# Mutational analysis of an antibody Fv against a bacterial coil-containing protein

The target, a bacterial coil-containing protein or one domain of it, had the sequence: MITDFELEEIEARCANASPGPWKAYIEGRDHESGSDFIMTGSDEDIEMLGATVADYDFIANAKQDIPRLVAEIRRLRNELIK

The starting Fv had the sequence: VH: QVQLQQSDAELVKPGASVKISCKASGYTFKYYFMHWVKQKPEQGLEWIGYIRMNKGKTKYNEKFKGKATLTADKSSSTAYMQLNSLTSEDSAVYFCKMGYFSYWGQGTTLTVSS VL: DIVMTQSQKFMSTSLGNRVSVTCKASQNIRDLLAWFQQKPGQSPKTLIYSASNRFSGVPDRFTGSGSGTDFTLTINNVQSEDLAEYFCQQYFSLPFTFGGGTKLEIK

Predicted complex (target, then binder):
């Protein structure tokens, strides 16, 4: 279903985003001082006003999860040609 | 545990400026934002803006741009709010607040009187 | 600006009763709402964040509910120390805005 071209597009978006790792920090849960934000590997943190805790967690973890999923798809496709 | 200690009450004349301080202690997380809030008995609570203490980045309520200037001294864990061109409308209690909602300072009463 | 409305400015109750304070947003703010308690002569203290999560140290008789535009703070088994003003704050979009407050008296 997902084409090799689509995988390459997904990988490109991951590579062009701010460097990882990304981690969500949620006021009340993770700290009691800093508002809600995503810490990236860059100088800039991301504040997503209007986002819920679930949104923050989904987006922050996608930076790590998507490359893992793509690698697994490629591994499984390699197994099919064996 | 977390304490926000604000500077003492101020009595000033119209046209003057004041600088209110807020010193944070007892916190463990090094990334924090200091928010400022104005409270008037008849007008309630108004959010003024925040400063991100580690990088000094600010955001302001448009209503307070030009009126308030937020600064920070990271080495002393102290945030400052300067209010310029004071009028009687600026008479209020001003709070610092850590984060969106977590801890409030004790408040600083500003009275602008001729 | 998002207007936060607390329709009841004053409420009276008796010790041990349940009371509910309401807060209505002028638009959908999802669950990005906090509740504060301000006792006479004191600074505010945080009760609830994300509409329903109790802040650290808050007794479990305080509960928050709602999402979208309609939010409720419920105080079960009201105690004498609950004499205070209660207000909500949205943190969905700038500028952050507060409800007008509800003063709770205990008979």
């Amino acid at each position: 279903m997902i084409t090799d071209f689509e995988l390459e597009e997904i990988e490109a978006r991951c590579a062009n985003a701010s460097p990882g790792p990304w981690k969500a920090y949620i006021e009340g849960r993770d700290h009691e001082s800093g508002s809600d934000f995503i810490m990236t590997g860059s100088d800039e943190d991301i504040e997503m006003l209007g986002a819920t805790v679930a949104d923050y967690d989904f987006i922050a973890n996608a930076k790590q999860d998507i490359p893992r999923l793509v690698a697994e798809i490629r591994r499984l496709r390699n197994e099919l040609i064996k | 545990q977390v304490q926000l200690q604000q500077s003492d009450a101020e009595l000033v004349k119209p046209g003057a400026s004041v600088k209110i301080s807020c010193k944070a202690s007892g916190y463990t997380f090094k990334y924090y934002f200091m928010h400022w809030v104005k409270q008037k008995p008849e007008q309630g609570l108004e959010w003024i803006g925040y400063i991100r203490m580690n990088k000094g980045k600010t955001k302001y309520n448009e209503k307070f741009k030009g009126k308030a200037t937020l600064t920070a001294d990271k080495s002393s864990s102290t945030a400052y709010m300067q209010l310029n061109s004071l009028t009687s409308e600026d008479s209020a209690v001003y709070f610092c607040k850590m984060g969106y909602f977590s801890y409030w300072g004790q408040g600083t009463t500003l009275t602008v009187s001729s | 600006d998002i207007v936060m409305t607390q329709s009841q400015k004053f409420m009276s109750t008796s010790l041990g009763n349940r009371v509910s304070v309401t807060c209505k947003a002028s638009q959908n703010i999802r669950d990005l709402l906090a509740w504060f308690q301000q006792k006479p002569g004191q600074s505010p203290k945080t009760l609830i964040y994300s509409a329903s999560n109790r802040f650290s140290g808050v007794p479990d008789r305080f509960t928050g509910s709602g999402s979208g535009t309609d939010f409720t703070l419920t105080i079960n088994n009201v105690q004498s120390e609950d004499l205070a003003e209660y207000f909500c704050q949205q943190y969905f979009s700038l500028p952050f805005t507060f409800g007008g407050g509800t003063k709770l008296e205990i008979k």

The site was an acidic surface formed mainly by target loops spanning Glu27–Asp36 and Asp43–Thr52, bordered by strand residues Tyr25, Phe37 and Met39 and helical Val53, Asp55 and Tyr56. Binder residues are marked HC (heavy chain) or LC (light chain), and unmarked residues belong to the target. Numbering is sequential along each chain.

All structures and effects on binding were computed, by judging modelled interfaces, and none was measured. Each variant was built on and compared with the reference, the best design up to that point.

## 1. HC 101 and LC 50

With arginine in place of HC Phe101 and isoleucine in place of LC Ser50, predicted affinity decreased sharply. HC Phe101, in CDR-H3, had lain against Glu27 and Gly28 and hydrogen-bonded to Glu27 through its backbone, while LC Ser50 only grazed Val53. No reliable pose emerged. Flexible arginine may have been a poor substitute for a flat ring, even beside an acid.

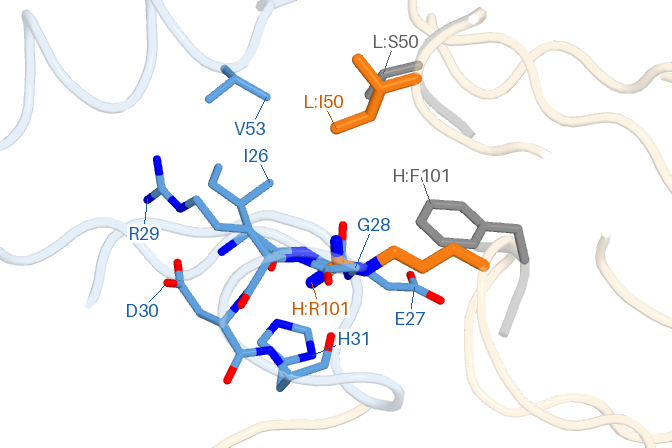
HC Arg101 and LC Ile50 overlaid on the reference pose near Glu27, Gly28 and Val53, with old side chains gray, new ones orange and target residues blue. Each close-up shows one of several predicted models, with close polar atoms joined by dashes; the text counts only contacts that most of the models share.

## 2. HC 55 and HC 100

Serine in place of HC Lys55, with leucine in place of HC Tyr100, was predicted to impair binding severely. The lysine had hydrogen-bonded to the Asp43 backbone. The tyrosine had rested on Ser35 and Asp36, bonding to Glu47 through its hydroxyl and to Glu27 through its backbone. Leucine lacks that hydroxyl, which may partly explain why the complex could not be modelled confidently.

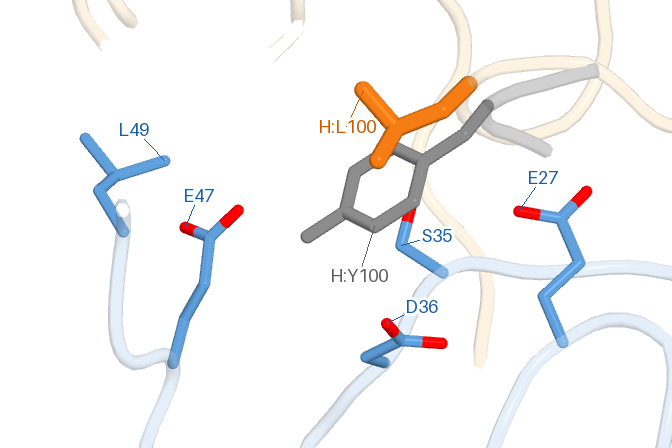
Leucine in place of HC Tyr100, with Glu27, Ser35, Asp36 and Glu47.

## 3. HC 29 and HC 31

Serine in place of HC Phe29 and asparagine in place of HC Tyr31 left predicted affinity essentially unchanged. These CDR-H1 rings had covered Tyr25, His31, Phe37 and Met39. HC Ser29 made no lasting contact, but HC Asn31 hydrogen-bonded to Asp45, and several contacts shifted elsewhere. The aromatic packing appeared replaceable, although the mutations were not carried forward.

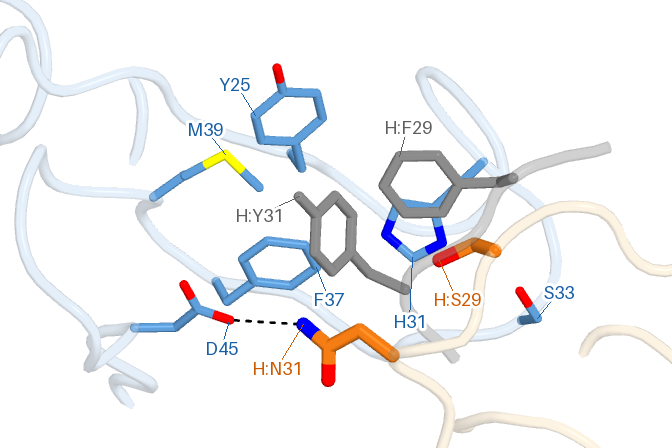
HC Ser29 and HC Asn31, with Tyr25, His31, Phe37, Met39 and Asp45.

## 4. HC 33 and HC 100

The variant with serine in place of HC Phe33 and aspartate in place of HC Tyr100 underperformed greatly in silico. HC Phe33 had contacted Gly34 and Ser35 and shared a backbone hydrogen bond with Ser33. Both rings were removed and a carboxylate was introduced near Asp36 and Glu47, plausibly accounting for the uncertain pose.

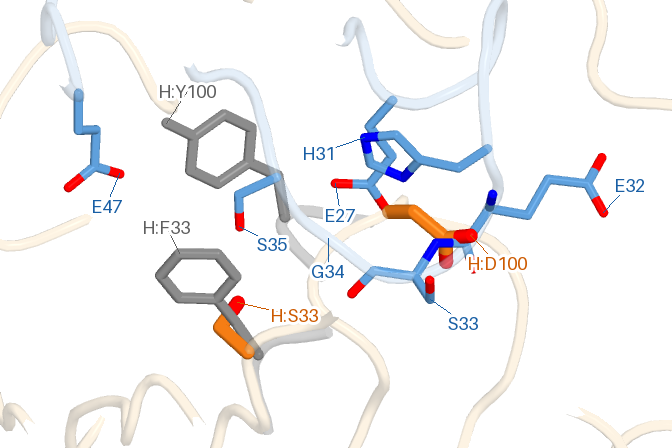
HC Ser33 and HC Asp100 overlaid on the reference pose near Glu27, Gly34, Ser35 and Glu47.

## 5. HC 99 and LC 49

Arginine in place of HC Gly99 and asparagine in place of LC Tyr49 produced a large decrease in predicted affinity. The glycine had bonded to Ser33 backbone to backbone, an approach that may leave little room for a side chain. The framework tyrosine had touched Gly28 and hydrogen-bonded to its backbone. Without a dependable pose, these effects could not be separated.

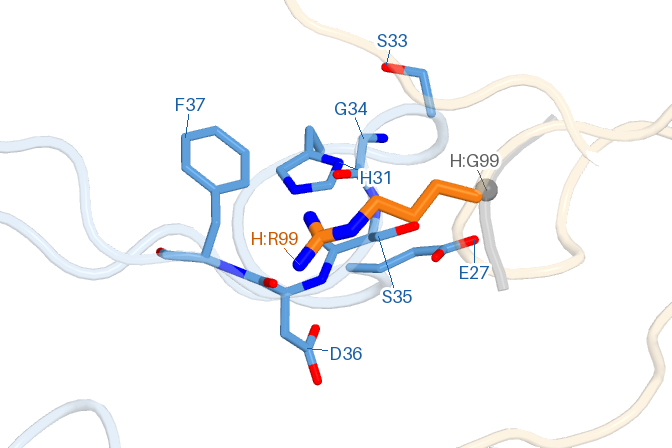
HC Arg99 overlaid on the reference pose near Ser33, Gly34 and Ser35.

## 6. HC 101 and LC 92

Tyrosine in place of HC Phe101, together with glutamine in place of LC Phe92, was predicted to impair binding markedly. The rings had lain over Gly28 and Gly50, respectively, and LC Phe92 also bonded to the Gly50 backbone. No convincing complex resulted. Glycine exposes a flat stretch of backbone, which glutamine may have covered less well.

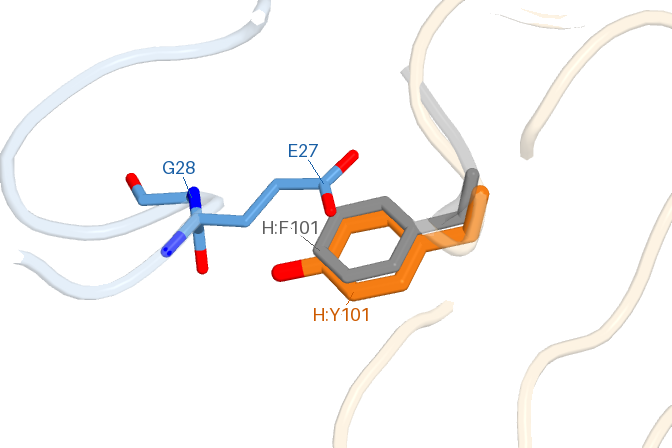
Tyrosine in place of HC Phe101, with Glu27 and Gly28.

## 7. LC 49 and LC 92

With serine in place of LC Tyr49 and arginine in place of LC Phe92, the Fv underperformed in silico. LC Arg92 preserved both the packing and the backbone bond at Gly50, whereas LC Ser49 no longer reached Gly28. The shortened side chain was therefore the more visible defect, though it was not tested alone.

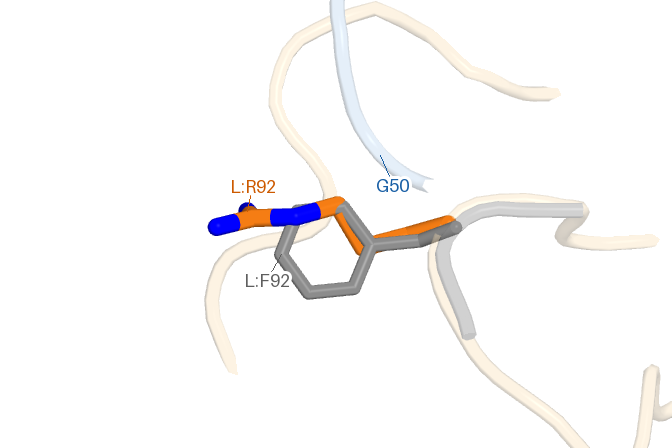
Arginine in place of LC Phe92, with Gly50.

## 8. HC 33 and HC 50

With isoleucine in place of HC Phe33 and glutamate in place of HC Tyr50, the Fv outperformed the reference in silico and replaced it. HC Ile33 kept the Ser33 backbone bond and Gly34 contact but lost Ser35. HC Glu50 exchanged a hydrogen bond to Glu47 for an ordinarily unfavorable pairing of like charges. Meanwhile, the HC Arg52 salt bridge moved from Asp45 to Glu47, and LC Tyr49 gained a bond to the Arg29 backbone. This rearrangement may have compensated, but the mutated residues' own contacts did not explain the gain.

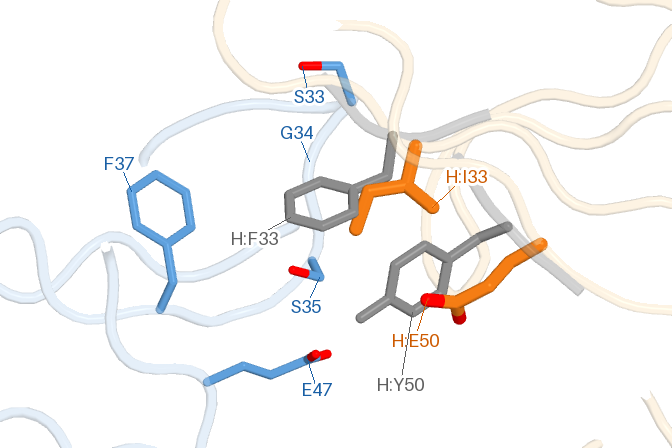
HC Ile33 and HC Glu50, with Ser33, Gly34, Ser35 and Glu47.

## 9. HC 32 and LC 31

Leucine in place of HC Tyr32 and isoleucine in place of LC Asp31 had no clear effect on predicted binding and were not retained. Packing on Ser33 dwindled with the leucine, while the isoleucine made fuller contact with Thr52. Elsewhere, HC Lys30 reached Met39, but HC Arg52 lost its salt bridge and LC Arg30 left Thr52. Gains and losses may have cancelled.

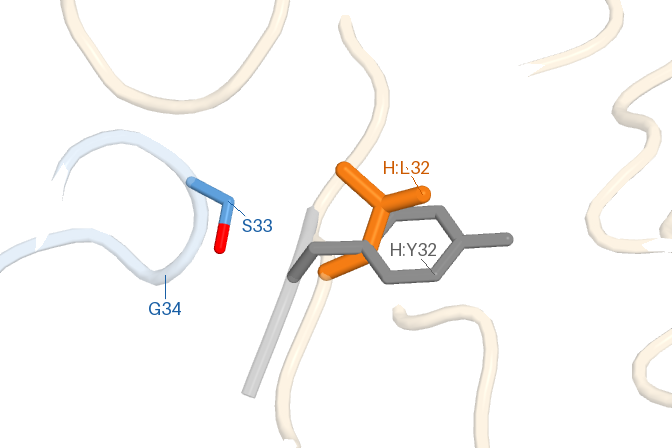
Leucine in place of HC Tyr32, with Ser33 and Gly34.

## 10. HC 100 and LC 30

Predicted affinity decreased steeply with leucine in place of HC Tyr100 and asparagine in place of LC Arg30. The tyrosine had by then also been touching Leu49. The arginine had formed a salt bridge with Asp55, packed against Thr52 and bonded to the Gly50 backbone. Shorter, neutral asparagine cannot supply that charge pair, so both chains probably lost anchorage, and the pose was unresolved.

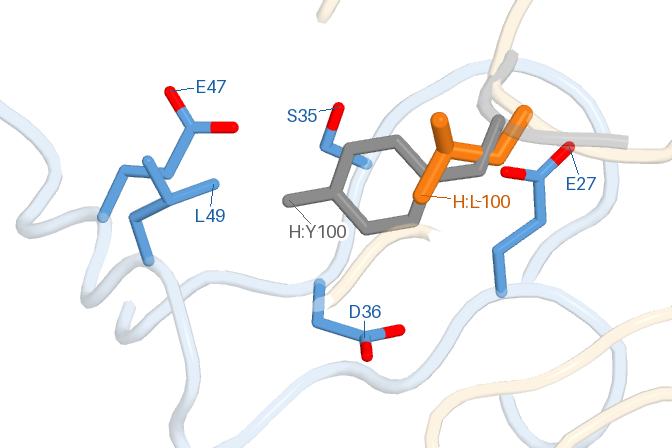
Leucine in place of HC Tyr100, with Ser35, Asp36, Glu47 and Leu49.

## 11. HC 100 and HC 101

Leucine in place of HC Tyr100 and tryptophan in place of HC Phe101 underperformed by a wide margin in silico. Both original residues had presented their backbones to Glu27. No trustworthy pose was obtained, perhaps because losing the tyrosine while enlarging its neighbor distorted this stretch of CDR-H3.

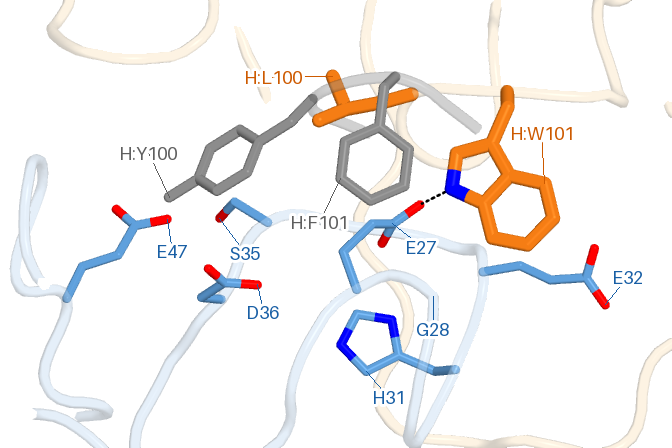
HC Leu100 and HC Trp101, with Glu27, Gly28, Asp36 and Glu47.

## 12. HC 33 and HC 55

Glutamate in place of HC Ile33, with arginine in place of HC Lys55, was predicted to impair binding strongly and left the pose in doubt. The lysine had only brushed Asp43 and Glu44, and arginine conserved its charge. The likelier cause was a carboxylate where isoleucine had covered Gly34, close to both Glu47 and HC Glu50.

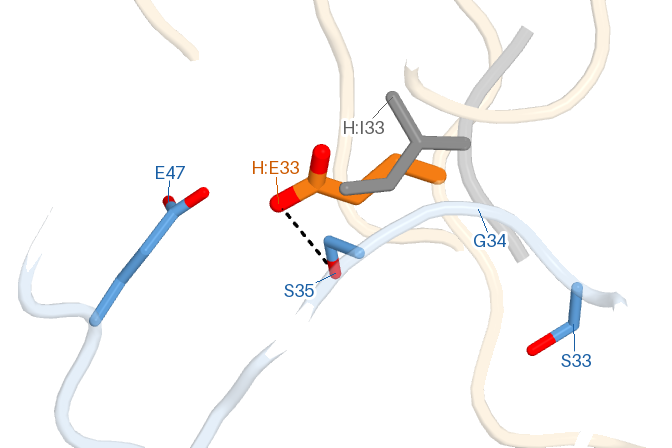
Glutamate in place of HC Ile33, with Ser33, Gly34, Ser35 and Glu47.

## 13. HC 100 and LC 93

Aspartate in place of both HC Tyr100 and LC Ser93 greatly decreased predicted affinity, and no credible pose remained. The serine had scarcely met Leu49, whereas the tyrosine had linked both target loops. Every replacement of HC Tyr100 had accompanied a large loss, whatever the partner mutation, suggesting that its ring and hydroxyl mattered. Added negative charge probably compounded the problem here.

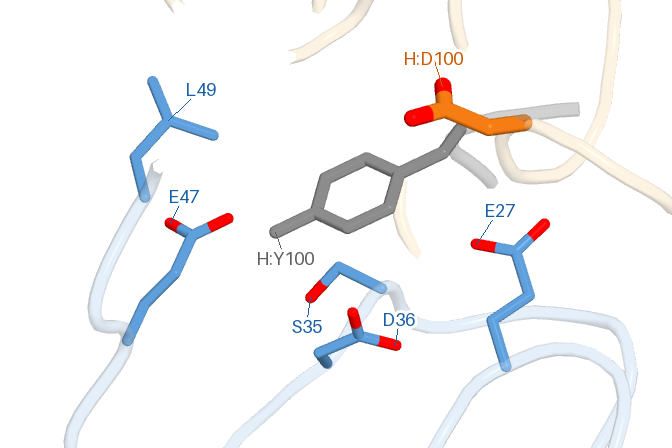
HC Asp100 overlaid on the reference pose near Glu27, Asp36, Glu47 and Leu49.

## 14. HC 102 and LC 93

The combination of valine in place of HC Ser102 and phenylalanine in place of LC Ser93 underperformed severely in silico. HC Ser102 had hydrogen-bonded to Glu27 through both backbone and side chain, and also to the Glu32 backbone. Valine has no hydroxyl to offer this polar niche. With no secure pose, crowding by the new LC ring could not be excluded.

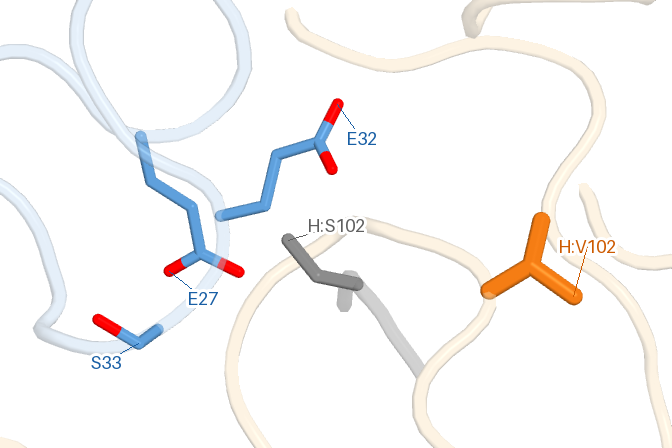
HC Val102 overlaid on the reference pose near Glu27, Glu32 and Ser33.

## 15. HC 31 and LC 49

Leucine in place of HC Tyr31 and arginine in place of LC Tyr49 were predicted to impair binding heavily, and the Fv could not be placed with confidence. HC Tyr31 had covered Phe37 and Met39 and bonded to Ser33 through its backbone, but its ring had appeared dispensable in variant 3. Suspicion thus fell on losing LC Tyr49, which had engaged the Gly28 and Arg29 backbone. The new arginine may also have been repelled by Arg29.

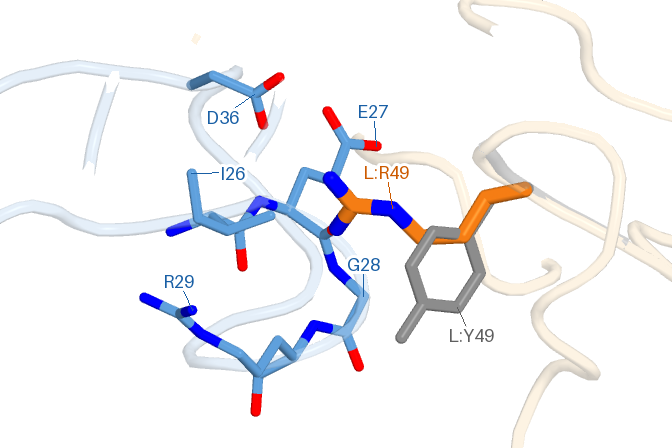
LC Arg49 overlaid on the reference pose near Glu27, Gly28 and Arg29.

## 16. HC 32 and HC 98

Leucine in place of HC Tyr32 and asparagine in place of HC Met98 were predicted to improve binding, and this variant became the reference. HC Leu32 still packed against Ser33. HC Asn98 traded methionine's contact with Ser33 for a hydrogen bond to the Glu32 backbone, while HC Gly99 and HC Ser102 lost their bonds to the backbone of that loop. A small amide plausibly suited the exposed peptide groups, although neither mutation was tested alone.

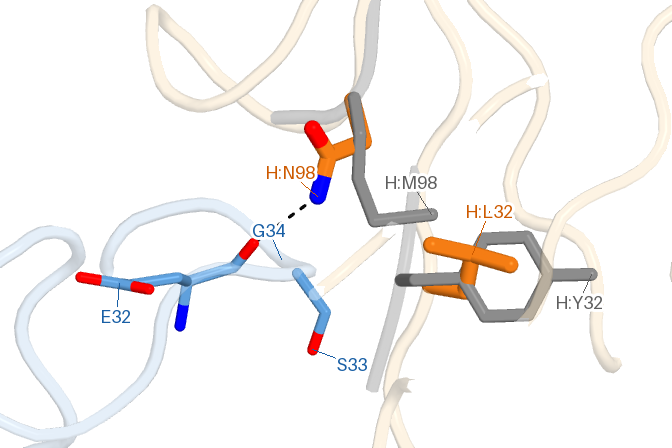
HC Leu32 and HC Asn98, with Glu32, Ser33 and Gly34.

## 17. HC 101 and LC 55

With tyrosine in place of HC Phe101 and asparagine in place of LC Phe55, predicted affinity decreased. HC Tyr101 stayed on Glu27 and added a hydrogen bond to its backbone, but ceased to cover Gly28. LC Asn55 lost the phenylalanine's contact with Glu32. HC Val2 reached Glu32 and HC Ile33 regained Gly34, while LC Leu32 left Ala51. The extra bond apparently did not repay the lost aromatic packing.

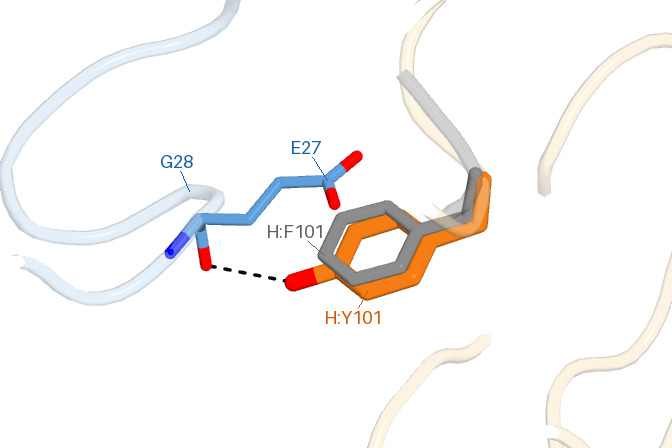
Tyrosine in place of HC Phe101, with Glu27 and Gly28.

## 18. HC 52 and HC 98

Threonine in place of HC Arg52 and glycine in place of HC Asn98 underperformed drastically in silico. HC Arg52 had made no persistent contact in this reference, and neither new residue made any. The bond from HC Asn98 to the Glu32 backbone vanished, but this alone hardly explained so large a loss. Added loop flexibility, or removal of a positive charge near HC Glu50, may have contributed.

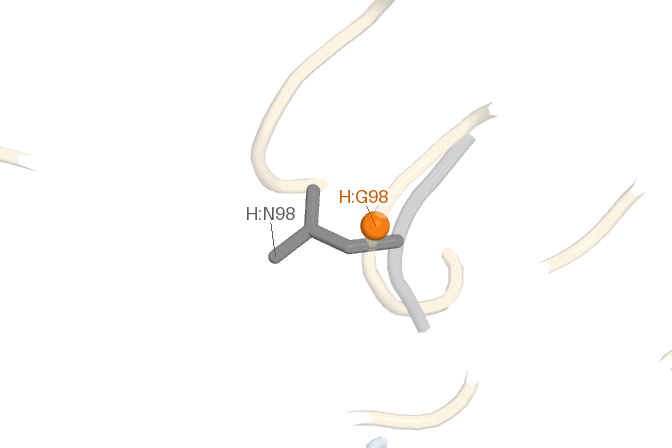
Glycine in place of HC Asn98, with the reference overlaid on the new pose and no target residue close enough to be drawn.

## The final design and the preferences of the site

Variant 16 was the best overall. It carried HC Leu32, HC Ile33, HC Glu50 and HC Asn98 and outperformed the starting Fv in silico, with a moderately confident interface.

Its sequence was: VH: QVQLQQSDAELVKPGASVKISCKASGYTFKYLIMHWVKQKPEQGLEWIGEIRMNKGKTKYNEKFKGKATLTADKSSSTAYMQLNSLTSEDSAVYFCKNGYFSYWGQGTTLTVSS VL: DIVMTQSQKFMSTSLGNRVSVTCKASQNIRDLLAWFQQKPGQSPKTLIYSASNRFSGVPDRFTGSGSGTDFTLTINNVQSEDLAEYFCQQYFSLPFTFGGGTKLEIK

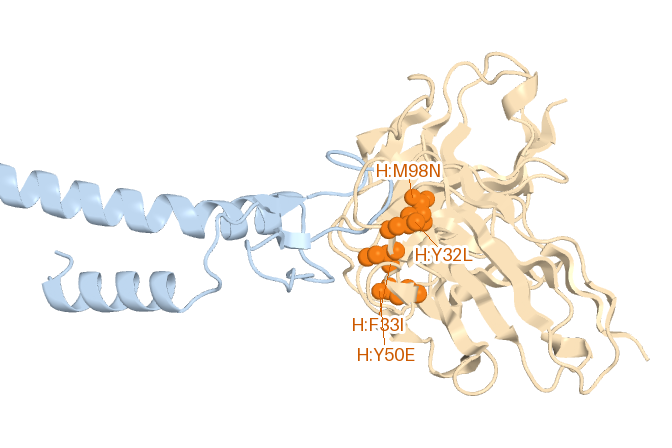
The final complex, with the target pale blue, the binder pale orange and side chains that differ from the start as orange spheres.

Because mutations came in pairs, preferences at individual positions remained inferences. The predictions favored an interface centered on CDR-H3: tyrosine at HC 100 to span Ser35, Asp36, Glu47 and Leu49, phenylalanine at HC 101 over Glu27 and Gly28, and a small hydroxyl at HC 102 for Glu27. Glycine at HC 99 and asparagine at HC 98 appeared to suit the neighboring target backbone.

Around this core, they favored aromatic residues at LC 49, LC 55 and LC 92 against Gly28, Glu32 and Gly50, and a hydrophobic residue at HC 33. Positive charges met the outer acids, with LC Arg30 pairing with Asp55, HC Lys55 with Glu44 and HC Lys59 with Glu47. HC 29, HC 31 and HC 32 were more tolerant.

The predictions disfavored variants that replaced HC Tyr100 or LC Tyr49, put acids at HC 33 or HC 100, or put arginine at HC 99 or HC 101. Net charge alone was thus a poor guide to this acidic site: those arginines accompanied large predicted losses, while HC Glu50 was accommodated beside Glu47.